Substitutions in a minibinder against the ferric uptake regulation protein

The target is the ferric uptake regulation protein, a bacterial regulator of genes involved in iron metabolism.

Target sequence: MNDPERTFAEFLKSKGLKFTPERREILRVIFATHEHFDVETLFEVMKKRGERTSLATIYRLVPLLIESGMIRRATRLDGHVTYEHVFGHKPHHHLVCVKCGQIVEFRDEGIEQLLTEVCQKYDFSPIDQRLGVRGVCSSCREG

Starting binder, 79 residues: GLLVKFRRGKNEAKVFAAGNPDRPEKEEYLVVLKMPGRILTFAVDLKTGEIRFININQTVDEEAESLLQDAIERLKKAL

Structure prediction before any mutation:
């Protein structure tokens, strides 16, 4: 398993961006969290830990964290936007209801095997697997 | 720091006077639009009028553009 701090530092360097101590601490707090978070709760956690991180710094960093594959957006059913860390090459597949935004996360060895076979067929060296299905959940289909 | 905060219907806008460590010579303001199911972030340079959409894999529709302009106008009044 690669070190997320090293990987993110290399990503920032490749874009000519700085991996400041503030950005490093944000990343550390994110990866110490096993749950979904939003920017506001992350900010409060950092304040309680004695960090001087601003909300603006967190908001500015989130797009970079998503682009680098460190986190992904995970919208709750009520429309509240949250995030979760996803660093690594473990598959993370999902179903998304296009009506209500419900997300059902799953892992399936059969799907992962098929994607591996596709990569082999096209001589592709995969870094990550992420398969999504957009559809309508049972609640939205009946209502 | 936070310079502007307001709600418009289900949407909320915040504007920060925030240094950008990647562009320290620029005087940028960060506009954050919190809308149902999405958070859209823009870097605004009031001197040049440049607006840069920061998010990836998201689009800016007419509602978001209207809210952004409202936020910029309120920022100008706050300065």
């Amino acid at each position: 398993m690669n070190d997320p701090e090293r990987t993110f530092a290399e990503f920032l360097k490749s874009k000519g961006l700085k991996f400041t101590p503030e950005r490093r601490e944000i990343l550390r707090v994110i990866f110490a969290t096993h749950e979904h978070f939003d920017v506001e709760t992350l900010f409060e956690v950092m304040k309680k830990r004695g960090e001087r991180t601003s909300l603006a710094t967190i908001y500015r960093l989130v797009p970079l964290l998503i682009e680098s594959g460190m986190i992904r957006r995970a919208t709750r059913l009520d429309g509240h936007v949250t995030y979760e860390h996803v660093f690594g090459h473990k598959p993370h597949h999902h179903l998304v209801c296009v009506k209500c935004g419900q997300i059902v996360e799953f892992r399936d060895e059969g799907i992962e095997q098929l994607l591996t076979e596709v990569c082999q067929k096209y001589d592709f060296s995969p870094i990550d697997q992420r398969l999504g299905v957009r559809g309508v959940c049972s609640s939205c289909r009946e209502g | 720091g936070l310079l502007v905060k307001f709600r418009r219907g289900k949407n909320e806008a915040k504007v920060f006077a925030a240094g950008n460590p990647d562009r320290p010579e620029k005087e940028e303001y960060l506009v954050v639009l919190k809308m149902p199911g999405r958070i859209l972030t823009f870097a605004v340079d009031l001197k040049t009028g440049e607006i840069r959409f920061i998010n990836i894999n998201q689009t800016v529709d007419e509602e978001a553009e209207s809210l952004l302009q409202d936020a910029i106008e309120r920022l100008k009044k706050a300065l």

The site on the target spans helical residues (R23, E40, L55, A56, Y59, R60, P63, I66, E67), strand residues (R73, T75, G79, V81, Y83) and loop residues (L17, K18, T20). The binder meets it with three strands and several loops.

All structures and outcomes here come from comparing computed predictions, with nothing measured. Each candidate is made from the best design so far, the incumbent, and judged against it. Residues belong to the binder unless identified as the target's.

1. Problem: How does the loop substitution G19N fare? Solution: It underperforms the starting design in silico. G19 only grazes target R60, and the asparagine variant cannot be placed reliably on the target. So light a contact does not explain the loss, though the loop may need glycine's backbone freedom.

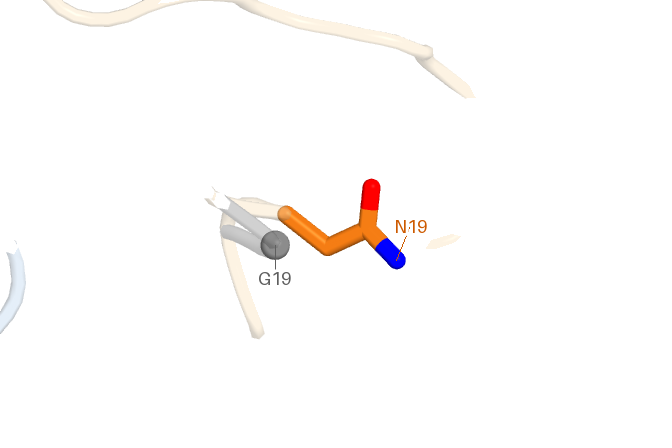
G19N, with no target residue near enough to draw; close-ups show old side chains in gray, new ones in orange and target residues in blue. Each close-up shows one of several predicted models, with close polar atoms joined by dashes; the discussion ignores those that don't recur across predictions.

2. Problem: What follows from L30Y in strand 3? Solution: The candidate is inferior by the score. L30 rests against A56 and R60 of a target helix, whereas tyrosine yields no dependable model of the complex. The space that fits leucine may be too shallow for a long, rigid ring.

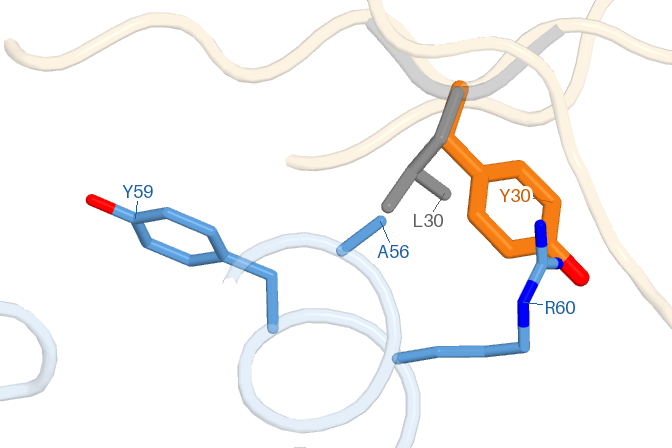
L30Y laid onto the earlier pose, with target A56, Y59 and R60.

3. Problem: What do D22P in a loop and R38V in strand 4 do together? Solution: The pair is computed to be unfavorable. D22 lies against target L17, hydrogen-bonds to the backbone of target K18 and forms a salt bridge with target R23, while R38 merely brushes target R73 and V81. The candidate's placement is uncertain. Proline could make neither of aspartate's polar contacts, a plausible cause, although R38V may contribute.

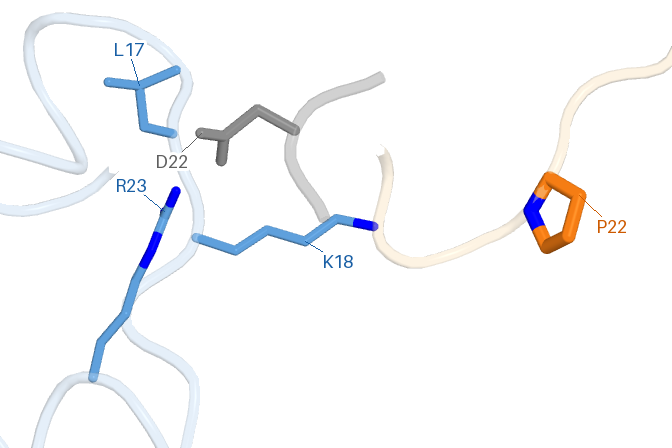
D22P laid onto the earlier pose, with target L17, K18 and R23.

4. Problem: How does D22Q fare alongside R38V and I39F in strand 4? Solution: This combination underperforms in silico, and no reliable binding arrangement emerges. Glutamine stays polar but lacks the charge that pairs D22 with target R23. Phenylalanine adds bulk where I39 fits against target Y59 and V81. Either could do harm, but the three effects cannot be separated.

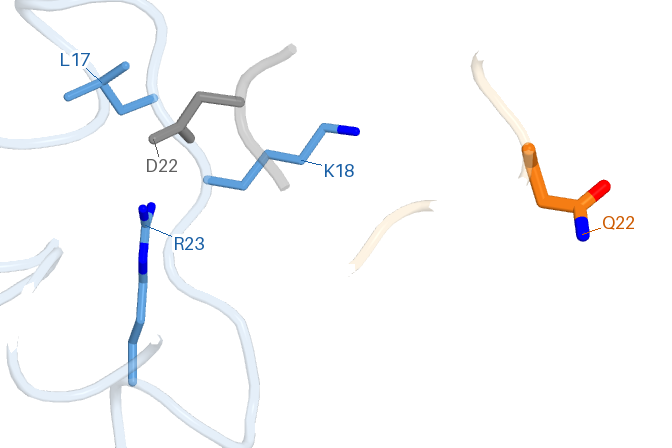
D22Q overlaid on the earlier pose, beside target L17, K18 and R23.

5. Problem: What comes of two arginines, I39R in strand 4 and N55R in a loop? Solution: The result is inferior by the score. N55 has only a glancing contact with target P63, whereas I39 covers the largely nonpolar surface of target Y59 and V81. Burying a charge there is probably costly, but the model is too uncertain to locate either arginine.

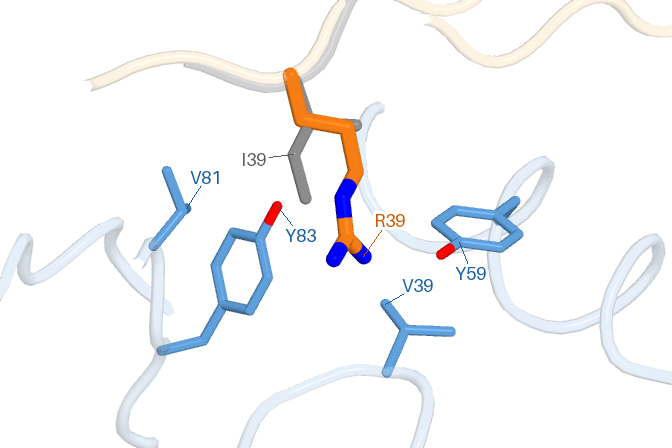
I39R laid onto the earlier pose, with target V39, Y59, V81 and Y83.

6. Problem: How do the loop substitutions A18P and N57D compare with the incumbent? Solution: They outperform it in silico, and both are carried forward. N57 has no steady partner, but D57 lies against target I66 and forms a salt bridge with target R73. P18, like the alanine it replaces, hardly reaches the target. Nearby, target R60 trades a salt bridge with E28 for a hydrogen bond to the backbone of A17. The new charge pair, a loop stiffened by proline, or both may account for the gain.

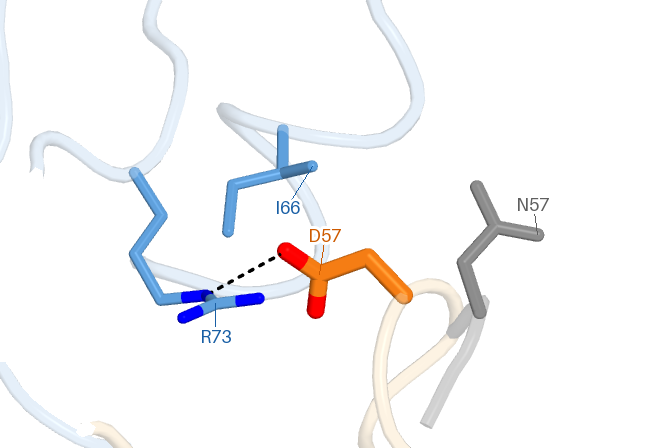
N57D with target I66 and R73.

7. Problem: What is the effect of M35L in strand 3 with I54L and I56V in a loop? Solution: The candidate is far superior by the score and becomes the incumbent. Position 35 gives up a faint contact with target G79, L54 stays on target P63, and V56 keeps target E67 while releasing target I66. Elsewhere, K34 regains its starting salt bridge with target E40 and hydrogen-bonds to target Y59, the G37 backbone bonds to target T75, and N20 leaves target R60. These modest changes of shape may let the sheet seat better, though no single substitution can take the credit.

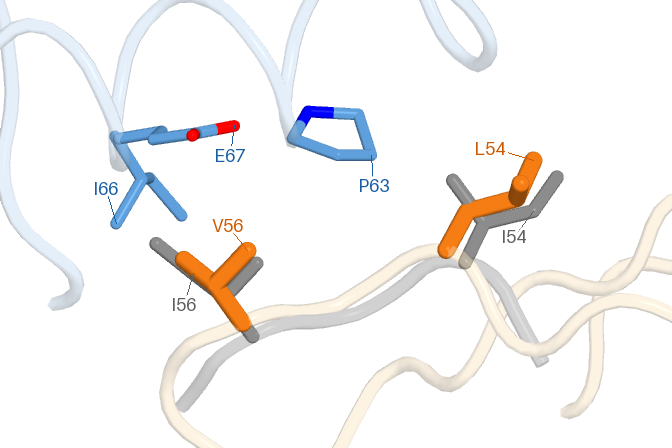
I56V and I54L with target P63, I66 and E67.

8. Problem: How do G19N and Q58E in loops fare with A43S in strand 4? Solution: The set is computed to be unfavorable. N19 hydrogen-bonds to target S54 and T57, S43 grazes target R60, and E58 turns a packing contact with target R73 into a salt bridge. N20 returns to target R60, but the A17 backbone loses its bond there. The added polar contacts may fail to repay a rearranged loop.

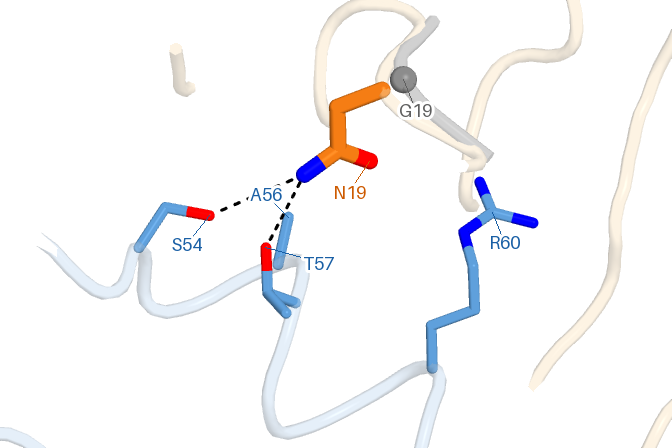
G19N with target S54, A56, T57 and R60.

9. Problem: What does K14L in strand 2 do? Solution: It is computed to be favorable and joins the incumbent. K14 forms a salt bridge with target E40, while L14 instead leans on target Y59, alongside F16, V32 and I39. Leucine probably extends the hydrophobic cluster around that ring, and the lost charge may matter little because K34 still pairs with target E40.

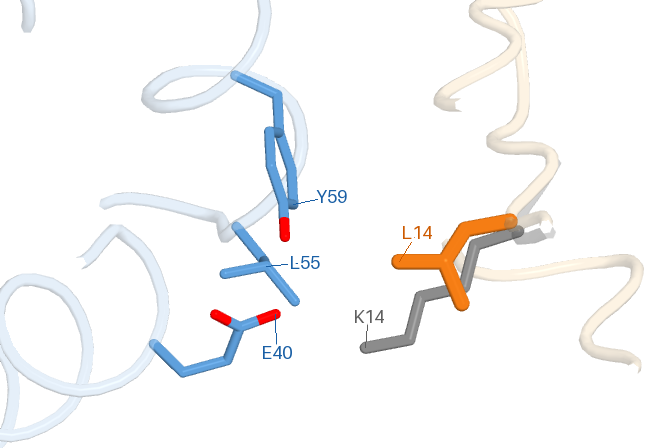
K14L with target E40, L55 and Y59.

10. Problem: What happens with the loop substitution G37N? Solution: The candidate is about level by the score, so glycine stays. The G37 backbone hydrogen-bonds to target R73, T75 and G79. N37 keeps the bonds to target R73 and G79 and rests against target T75 in place of bonding to it, apparently an even trade.

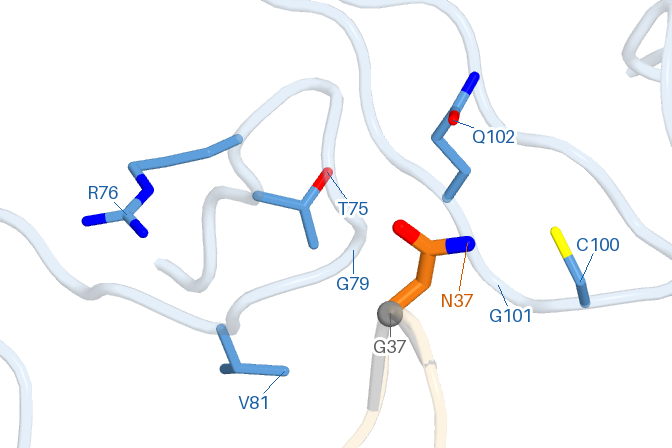
G37N, the old binder laid onto the new pose, with target residues including T75, R76, G79 and V81.

11. Problem: How does L30Y in strand 3 fare in the present incumbent? Solution: It underperforms by a wide margin in silico. L30 still sits on target A56 and R60, and tyrosine again leaves the binder without a trustworthy placement. A loss in two backgrounds strengthens the inference that room against this helix is limited.

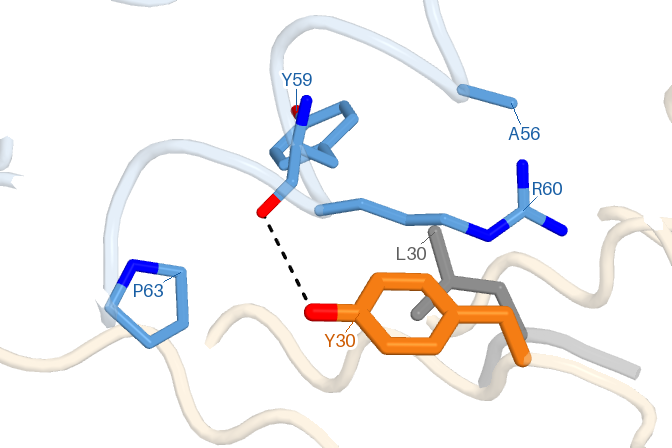
L30Y with target A56, Y59, R60 and P63.

12. Problem: What if G19N and Q58E accompany L35M, which restores methionine to strand 3? Solution: By the score, this candidate is inferior. N19 hydrogen-bonds to target R60, E58 pairs with target R73, and M35 skims target G79 and V81. The backbone bonds from A17 to target R60 and from G37 to target T75 disappear. G19N is the likeliest cause, since it also loses on its own in candidate 1.

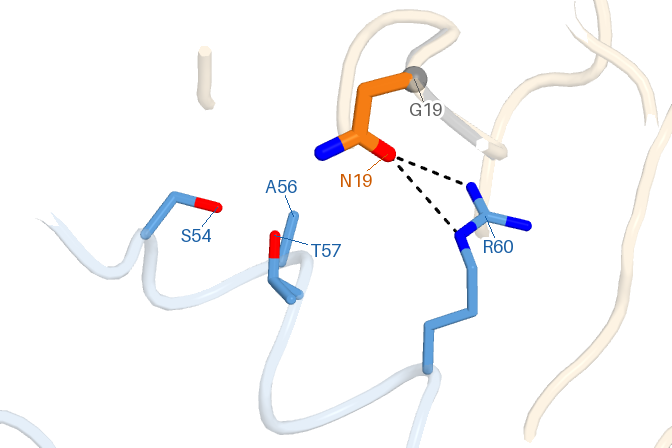
G19N beside target S54, A56, T57 and R60.

13. Problem: What is the effect of K77A in the binder's helix? Solution: It is computed to be roughly neutral and is not kept. Neither lysine nor alanine makes a lasting contact with the target, which fits a position outside the interface.

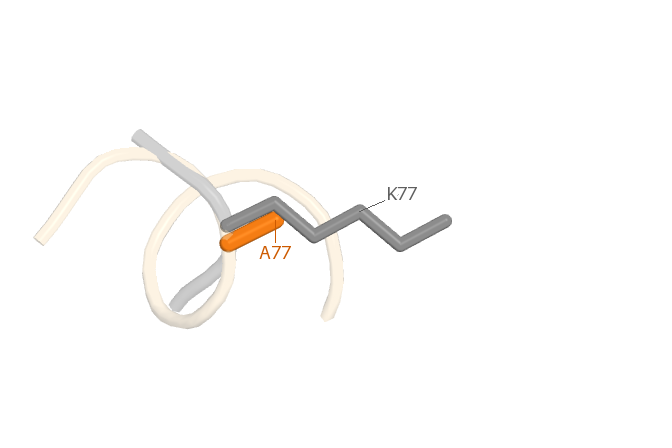
K77A, with no target residue near enough to draw.

14. Problem: How do V32Y in strand 3 and V56N in a loop fare together? Solution: The pair is computed to be strongly unfavorable. Y32 still meets target Y59, but L14 loses that ring and L30 loses target A56, while T41 gains contact with target P63. N56 retains only a trace of valine's contact with target E67. Tyrosine may wedge the sheet away from its earlier seat, although V56N could share the blame.

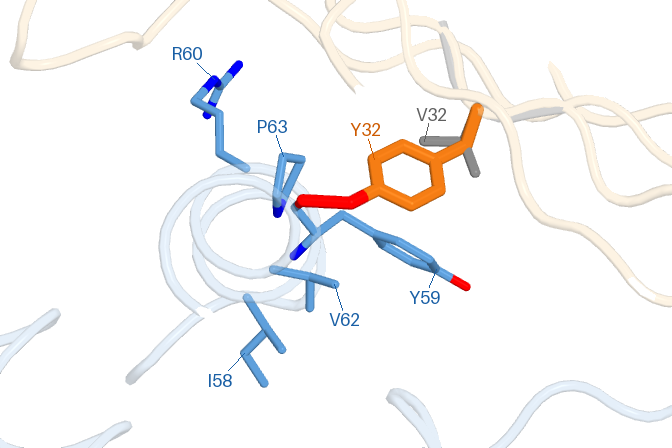
V32Y, the old binder laid onto the new pose, with target I58, Y59, R60, V62 and P63.

15. Problem: What results from L14F in strand 2 with V32E and K34R in strand 3? Solution: The candidate is far inferior by the score, and its position on the target is unresolved. In the incumbent, L14 and V32 press on target Y59 and K34 pairs with target E40. L14F and K34R broadly preserve their chemistry, whereas V32E puts a negative charge into the hydrophobic cluster. That makes V32E the leading suspect, though it is not tested alone.

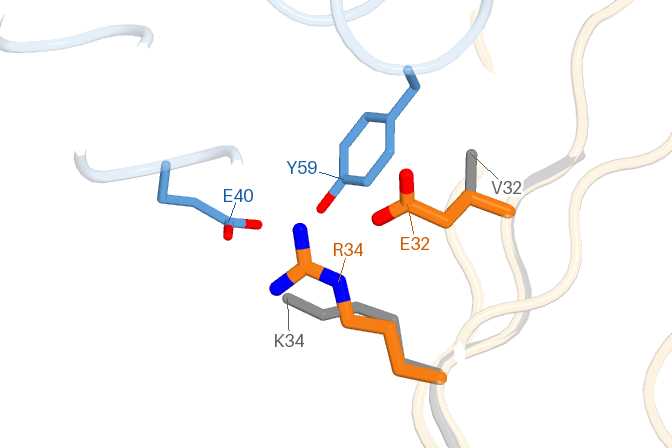
V32E and K34R laid onto the earlier pose, with target E40 and Y59.

16. Problem: What does N11D in strand 2 do with the loop substitutions V56K and Q58E? Solution: The candidate roughly ties in silico, and the incumbent stands. Position 11 stays clear of the target. K56 keeps the contact with target E67 but approaches the like charge of target K15, while E58 forms a salt bridge with target R73. These electrostatic effects may cancel, or each may be small.

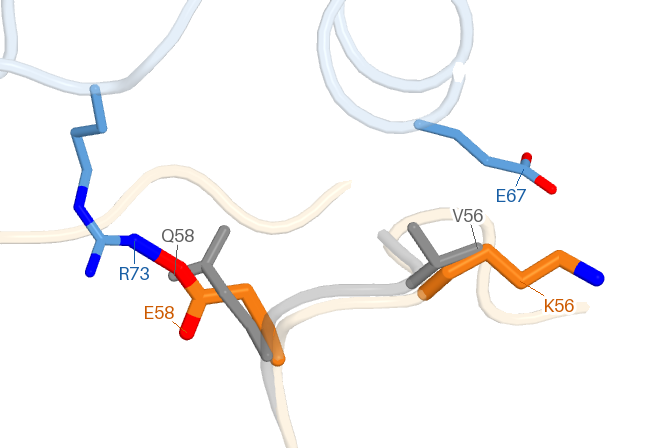
V56K and Q58E with target E67 and R73.

17. Problem: How do P18E, G19D and D22V, all in one loop, fare? Solution: Together they underperform in silico. E18 gains a salt bridge with target R60 and D19 brushes target S54 and T57, but V22 keeps none of aspartate's contacts with target L17, K18 and R23. Losing that anchor, perhaps along with the loop shape set by proline and glycine, seems to outweigh the new charge pair.

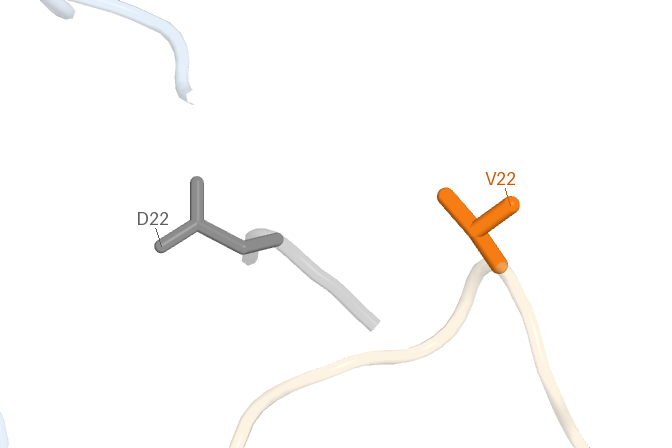
D22V, the old binder laid onto the new pose, with no target residue near enough to draw.

The best design overall is candidate 9, which carries K14L, A18P, M35L, I54L, I56V and N57D. It is far superior to the start by the score, and its interface is predicted with confidence.

Final sequence: GLLVKFRRGKNEALVFAPGNPDRPEKEEYLVVLKLPGRILTFAVDLKTGEIRFLNVDQTVDEEAESLLQDAIERLKKAL

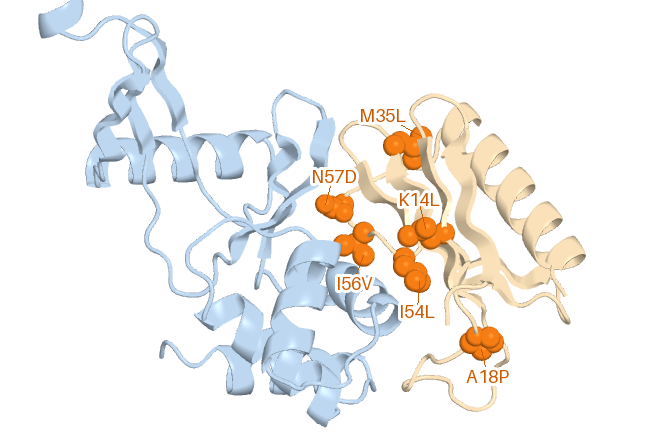
The whole final complex, with the target pale blue, the binder pale orange and side chains that differ from the start as orange spheres.

The predictions favor a binder that surrounds target Y59 with hydrophobic side chains: L14, F16, V32 and I39, with L30 next to them on target A56 and R60. Leucine is preferred to lysine at 14 and to tyrosine at 30, and these are the best-supported preferences in the cluster because single substitutions isolate them. Aliphatic residues also appear to suit 32 and 39, where aromatic or charged replacements occur only in losing combinations.

Around that center, the models favor polar anchors: aspartate at 22 for target K18 and R23, lysine at 34 for target E40, and backbone hydrogen bonds from A17 to target R60 and from G37 to target R73, T75 and G79. The loop bearing L54, V56, D57 and Q58 covers target P63, E67, I66 and R73, respectively. Its substitutions, like P18 and L35, are supported only as parts of groups, and the D57 salt bridge does not persist in the final model. The predictions argue against replacing G19 or D22, crowding or charging the hydrophobic center, and assuming that an extra hydrogen bond or salt bridge will improve a design.